# Designing a nanobody against a bacterial Mrr-like protein

The target is a bacterial restriction system protein containing an Mrr-like N-terminal domain.

Target sequence: MKTKRALTDWVLEALKALGGTGMPEQVGKYIWEHHQAELESSDSLFYTWQYDIRWAVKKLRDAGKIAPGEQNRTGKPWVLVQPGRTRR

Starting nanobody, numbered sequentially along its chain: DVQLVESGGGSVQAGGSLRLSCAASGRILGSYVLAWFRQAPGKEREFVVAINQSRGKTSYADSVKGRFTISVDNAKDTVYLQMNSLKPEDTAVYYCAAYPLGGDDFLRSFYWGLGTQVTVSS

A model of the two together, with the target as the first chain:
Amino acid sequence: MKTKRALTDWVLEALKALGGTGMPEQVGKYIWEHHQAELESSDSLFYTWQYDIRWAVKKLRDAGKIAPGEQNRTGKPWVLVQPGRTRR
Amino acid sequence: DVQLVESGGGSVQAGGSLRLSCAASGRILGSYVLAWFRQAPGKEREFVVAINQSRGKTSYADSVKGRFTISVDNAKDTVYLQMNSLKPEDTAVYYCAAYPLGGDDFLRSFYWGLGTQVTVSS
């Protein structure tokens, strides 16, 4: 049974498939299309995943895997941090 | 377009009961998730219960199983939350929500009510 922790893996997977950048709507669509069976076999995650994805993105930002979002602005994409992007 | 208005909140002693109502001003689609969330002071908003009528699946948070019951009156486009055996830790603002399953309308079609306060005194 999947928990909301799986969402961190699925957000990364979605962003990679989208070329390193994706709007939240695109990420959500990807997760539903590719992980629907796992969501449907879950208990509460089946209903909460669209709400819980914000937690997952925050965890990824805190781990340095998604670029810092200064604010949760409408129309802003989620962006993978590329290896070595922050190096000088 | 769906608008949600909660009512039925109030103060009750521990062990008591309350019934919340959530009136929808639009049509509730059969494919929508109908849900209750709550937010206690200083805490994140948390899931309480959800139902999707087309899937016939209901899921309760562990903390409310056996005490809370969601129901839907489709003729009135109204969602109910029957809360029994209330505890002080159930004190929160309760929010009704409606949103589609799937990712096509992700985040854009989350409809939230303004919330109704529930206070449970020990």

Every structure and binding outcome here comes from computation, not measurement.

## Mutant 1

We begin with I51F, N52T and L107N, and predicted binding is weaker than for the starting design, our reference. In CDR2, Thr52 still touches target Tyr47 but loses the backbone hydrogen bond Asn52 makes, which may contribute. Binder positions 51 and 107 only graze the target, before and after.

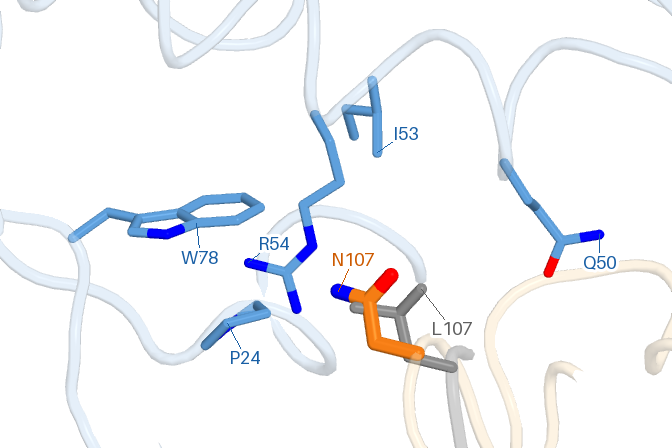
L107N near target Pro24, Gln50 and Arg54, with the old side chain gray, the new one orange and target residues blue. Dashes in these pictures mark polar contacts in a single prediction; a bond that most other predictions lack is treated as absent in the text.

## Mutant 2

With V33L, G103E and L107S, the nanobody is far less likely to bind, by the model. In the reference, CDR1's Val33 rests against target Tyr47, and CDR3's Gly103 skims target Glu25 and Trp32. Larger side chains might crowd either spot, but the mutant has no reliable pose to check.

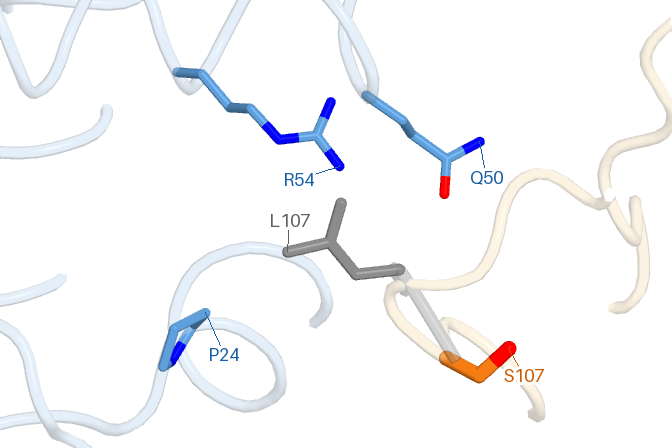
L107S near target Pro24, Gln50 and Arg54, with the mutant overlaid on the earlier pose.

## Mutant 3

S59G, Y99F and D104E together score below the reference. Binder Ser59 normally hydrogen-bonds to target Asp43 and the Ser44 backbone, and binder Tyr99 to the Tyr47 backbone. Both substitutions remove a hydroxyl, a plausible cost, though the new pose is too uncertain to confirm it.

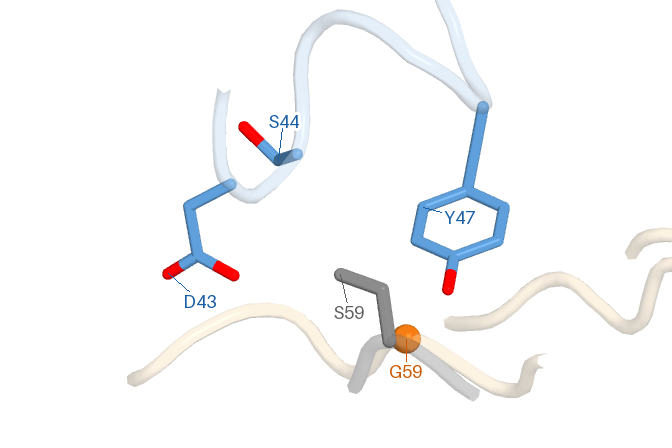
S59G beside target Asp43, Ser44 and Tyr47.

## Mutant 4

Next come K57R, P100Y, L101I and R108S, which leave predicted binding about unchanged. Arg57 keeps lysine's hydrogen bonds to the backbone of target Glu40 and Ser42. Ile101 extends from target Phe46 to Trp32 and Tyr47, while binder Asn52 loses its backbone bond. Gains and losses may cancel, and we keep the reference.

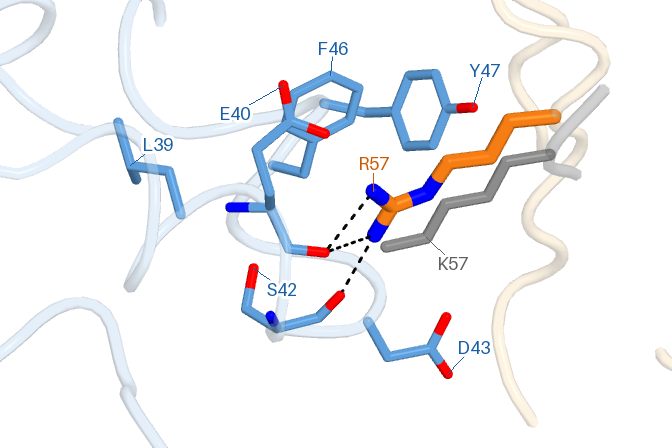
K57R among target Glu40, Ser42, Phe46 and Tyr47.

## Mutant 5

The combination A50Y, K57I and L107W ranks lower. Tyr50 reaches target Thr48, and Trp107 lies against target Pro24, Glu25 and Arg54. But isoleucine's side chain cannot make Lys57's hydrogen bonds, and the salt bridge from binder Arg55 to target Glu40 disappears. The added packing apparently fails to compensate.

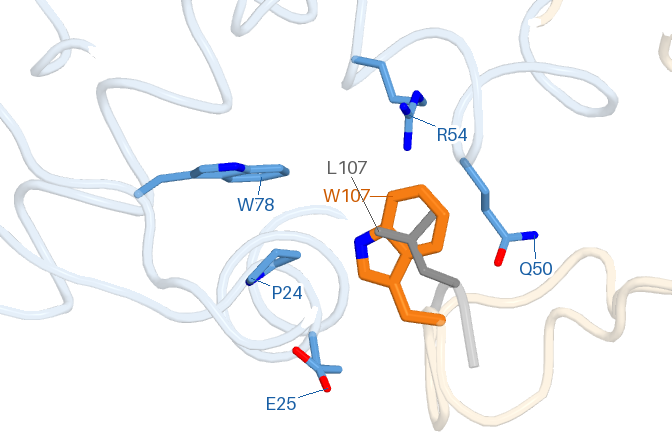
L107W near target Pro24, Glu25 and Arg54.

## Mutant 6

For N52L, G56D, K57R and L101I, predicted binding is stronger, and this becomes our reference. Leu52 trades a backbone bond for hydrophobic contact spanning target Phe46 and Tyr47. Arg57 adds a salt bridge to target Glu40. Ile101 nestles against target Trp32, Phe46 and Tyr47, with backbone bonds to Trp49 and Gln50, while Asp56 makes no lasting contact.

Aliphatic groups suit this aromatic patch, and arginine suits the acid beside it. Remember, though, that K57R and L101I bring no net gain in mutant 4, so we credit the combination.

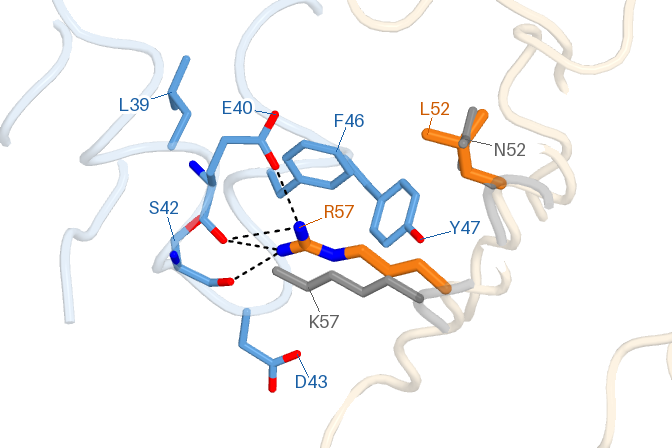
K57R and N52L beside target Glu40, Ser42, Phe46 and Tyr47.

## Mutant 7

Now take I51V, R57W and G103P, which score far below the new reference. Trp57 leans on target Ser44 and Tyr47 but gives up arginine's salt bridge and hydrogen bonds. Binder Arg55 and Ser59 also lose their links to target Glu40 and Asp43. Pro103 gains contact with target Trp32, seemingly a poor exchange for that polar network.

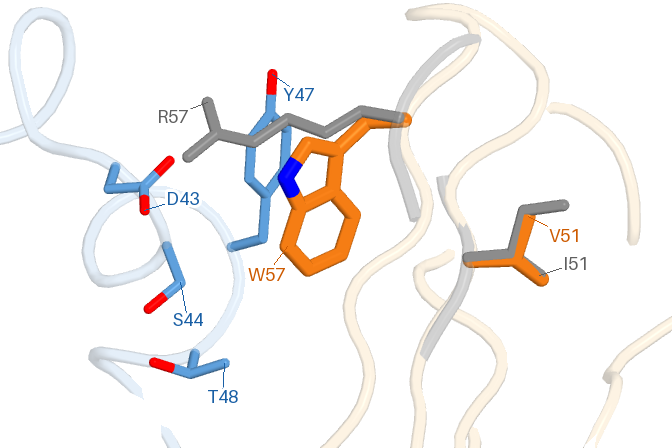
R57W and I51V near target Asp43, Ser44 and Tyr47, with the old binder overlaid on the new pose.

## Mutant 8

T58Q, S59P and G102T make the nanobody less likely to bind, by the model. Pro59 sits against target Ser44 and Tyr47 but has no hydroxyl for Asp43. In CDR3, Thr102 loses glycine's backbone bond to target Gln50. Binder Arg55 also swaps its salt bridge for a bond to the Glu40 backbone, so several losses could contribute.

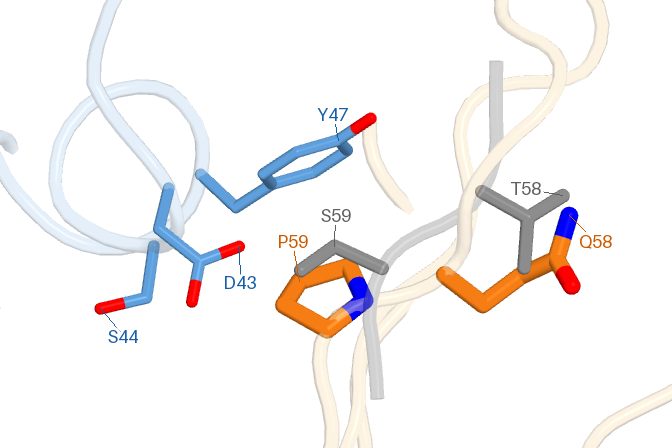
S59P and T58Q near target Asp43, Ser44 and Tyr47.

## Mutant 9

With R55Y, Y99W and P100L, predicted binding is much weaker. Tyrosine lacks the charge that pairs Arg55 with target Glu40, and tryptophan lacks the hydroxyl Tyr99 can offer the target's Tyr47 backbone. These are only suspects, because the model cannot place this mutant confidently.

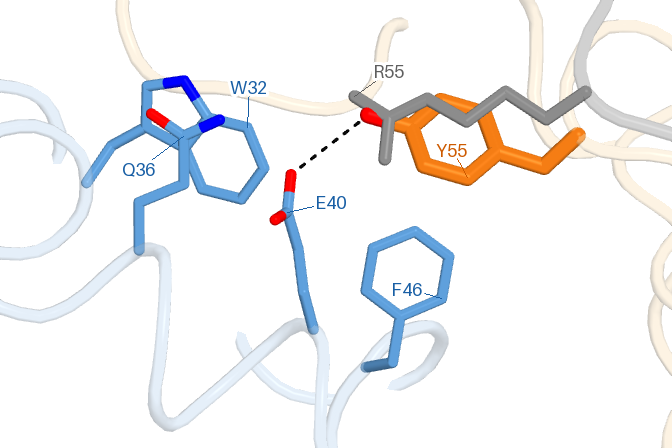
R55Y near target Trp32, Glu40 and Phe46.

## Mutant 10

R57T, I101Y, G102V and L107S rank far lower. Thr57 hydrogen-bonds to target Tyr47 but is too short and neutral to replace arginine at Glu40. Tyr101 keeps target Trp32 and Phe46, yet loses Tyr47 and the backbone bonds. Val102 and Ser107 lose steady contact, so both CDR2 and CDR3 appear to loosen.

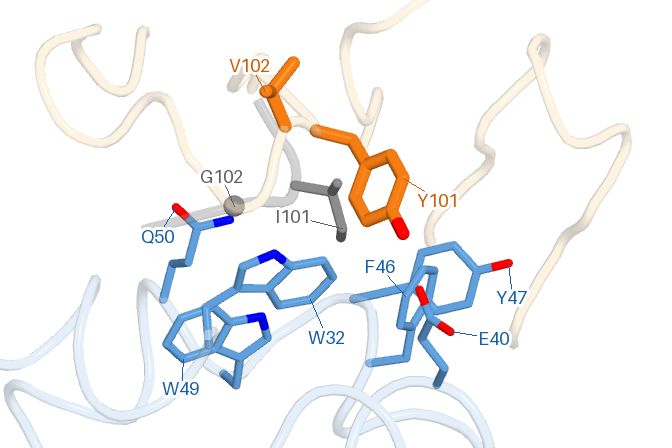
I101Y and G102V near target Trp32, Phe46, Tyr47 and Gln50.

## Mutant 11

When we combine R57L, S59G, Y99V and I101D, the design scores far below the reference. Leu57 and Gly59 abandon the bonds to target Glu40, Ser42 and Asp43. Val99 touches target Gln50 instead of Tyr47. Asp101 makes no steady contact, as we might expect of a carboxylate offered to an aromatic patch.

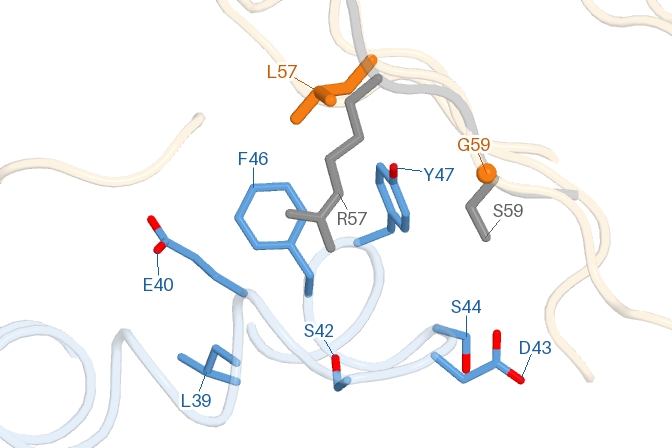
R57L and S59G near target Glu40, Ser42, Asp43 and Tyr47.

## Mutant 12

Predicted binding is weaker with R57G, D105L and F110Q. Gly57 merely brushes target Tyr47, and neighbouring Ser59 lets go of target Asp43. Gln110 gains a hydrogen bond to the target's Gln50 backbone but loses phenylalanine's contact with Tyr51. Either the missing charge or the missing ring could matter.

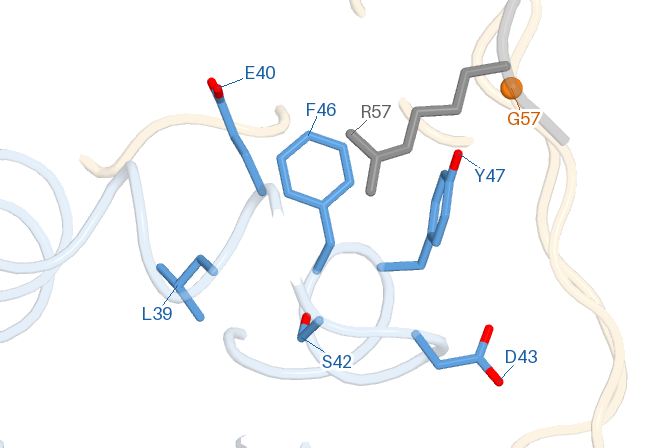
R57G near target Glu40, Ser42, Phe46 and Tyr47.

## Mutant 13

L29S, V33A and R108S rank higher, and we carry all three forward as the reference. Ala33 still touches target Tyr47, and binder Leu52 gains a backbone bond to that residue, perhaps because the smaller side chain lets it settle. Position 29 has no steady contact either way, and Ser108 gives up arginine's contact with target Glu25. The contacts explain this gain only partly.

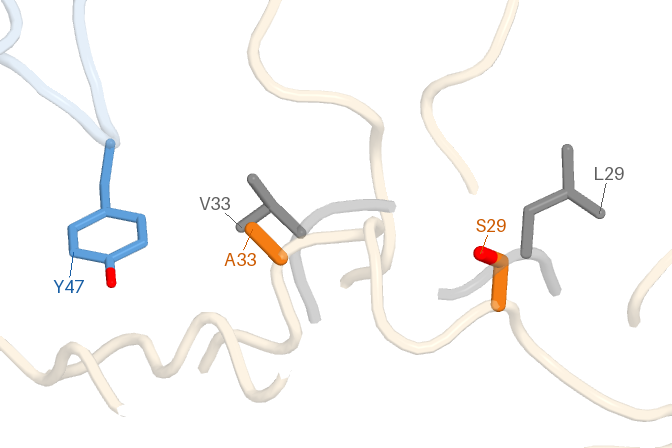
V33A and L29S, with target Tyr47.

## Mutant 14

With I51R, L52F, S59R and P100L, binding is far less likely, by the model. Phe52 keeps target Phe46 but loses Tyr47, as does binder Ala33. Arg59 forms no salt bridge with target Asp43, bonding to its backbone instead, and loses serine's bond to Ser44. Leu100 preserves the backbone bond to target Gln50, so I suspect the added bulk in CDR2.

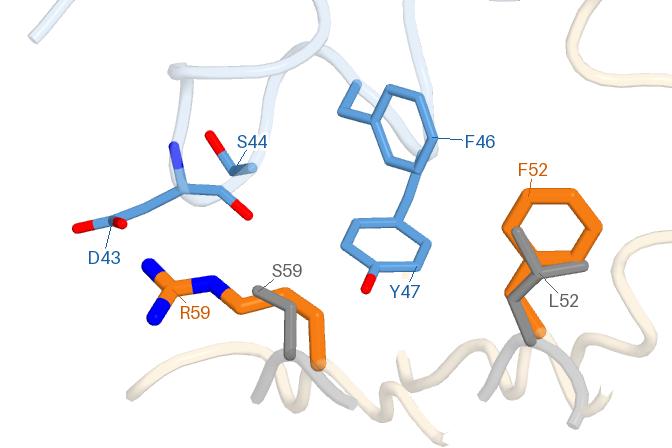
S59R and L52F beside target Asp43, Ser44, Phe46 and Tyr47.

## Mutant 15

P100Y, D104R and F106G give stronger predicted binding, making this the reference. Gly106 surrenders phenylalanine's broad contact with the target, including Pro24, Gly28, Trp49 and Ile53. But look at binder Leu107, which now covers that same patch. Glycine's flexibility may let the loop present leucine there instead.

Tyr100 keeps the backbone bond to target Gln50, and Arg104 only grazes target Lys29. No substitution is tested alone, so the credit is shared.

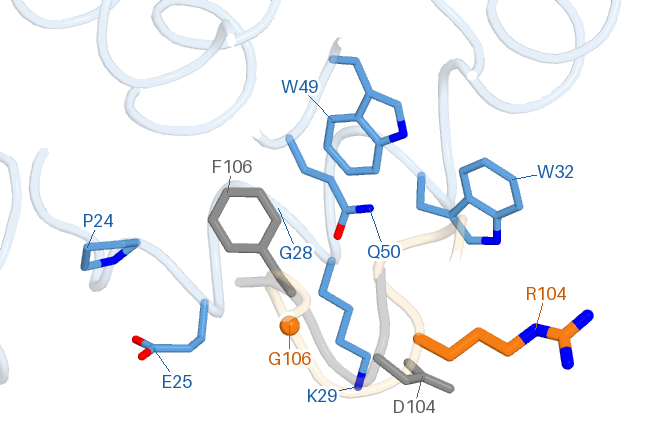
F106G and D104R near target Pro24, Gly28, Lys29 and Trp49.

## Mutant 16

I101S, G102A, G106P and S108D score far below that reference. Of the target's aromatic patch, Ser101 keeps only Phe46, though Ala102 touches Trp32. Pro106 moves onto target Pro24, Gly28 and Ile53, while binder Leu107 loses Gly28, Trp49 and Gln50. Asp108 drops serine's backbone bond to target Gln50. The stiffer loop may no longer seat its hydrophobic side chains well.

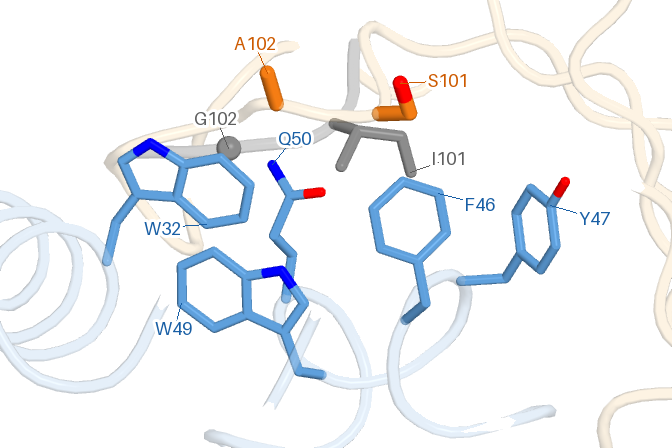
I101S and G102A near target Trp32, Phe46, Tyr47 and Trp49.

## Mutant 17

Y99N, G103Y, G106Y and S108T rank lower. Tyr103 lies along target Glu25, Gly28, Lys29 and Trp32, and hydrogen-bonds to the Glu25 backbone. However, Asn99 keeps its bond to the target's Tyr47 backbone without the ring's packing, and Tyr106 and Thr108 make no steady contact. Binder Phe37 also leaves target Tyr51. The new contacts seem to cost too much elsewhere.

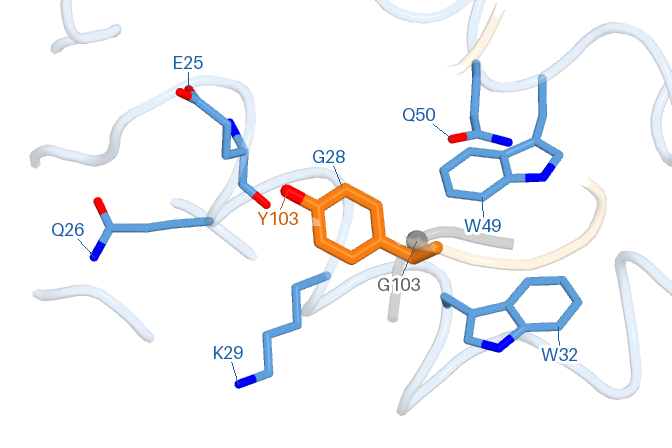
G103Y beside target Glu25, Gly28, Lys29 and Trp32.

## What the target wants

Our best design is mutant 15, which also carries the substitutions of mutants 6 and 13. It ranks far higher than the start, with a confidently predicted interface.

Final sequence: DVQLVESGGGSVQAGGSLRLSCAASGRISGSYALAWFRQAPGKEREFVVAILQSRDRTSYADSVKGRFTISVDNAKDTVYLQMNSLKPEDTAVYYCAAYYIGGRDGLSSFYWGLGTQVTVSS

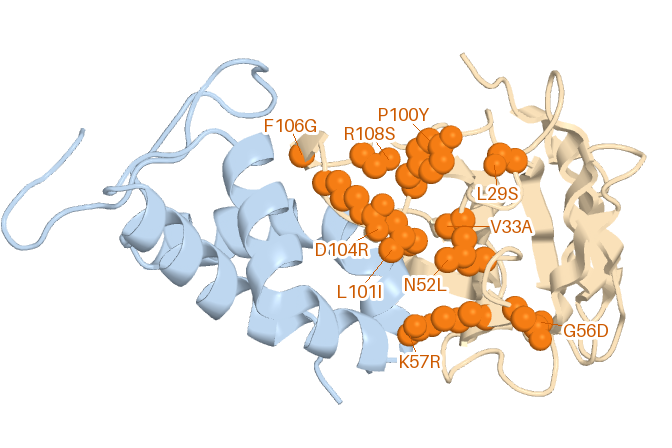
The final complex, with the target pale blue, the binder pale orange and side chains that differ from the start as orange spheres.

Substitutions always come in groups, so these lessons are inferences. The predictions favor a close hydrophobic fit around target Tyr47, using small residues at binder positions 33 and 50, leucine at 52 and tyrosine at 99. They favor isoleucine at 101, bridging target Trp32, Phe46 and Tyr47.

At the target's acidic edge, they favor Arg55 and Arg57 facing Glu40, with Ser59 and Lys65 facing Asp43. Binder Phe47 covers target Ser44, Tyr47 and Thr48, while binder Phe37, Phe110 and Trp112 surround target Tyr51. In CDR3, they favor glycines at 102, 103 and 106, with Leu107 on the patch around target Pro24, and backbone bonds from positions 100 and 108 to target Gln50.

The predictions argue against neutral residues at binder positions 55 and 57, replacing Ser59, putting a small polar or acidic residue at 101, and enlarging those glycines. Every mutant containing such a change ranks below its reference, even when it gains contacts elsewhere.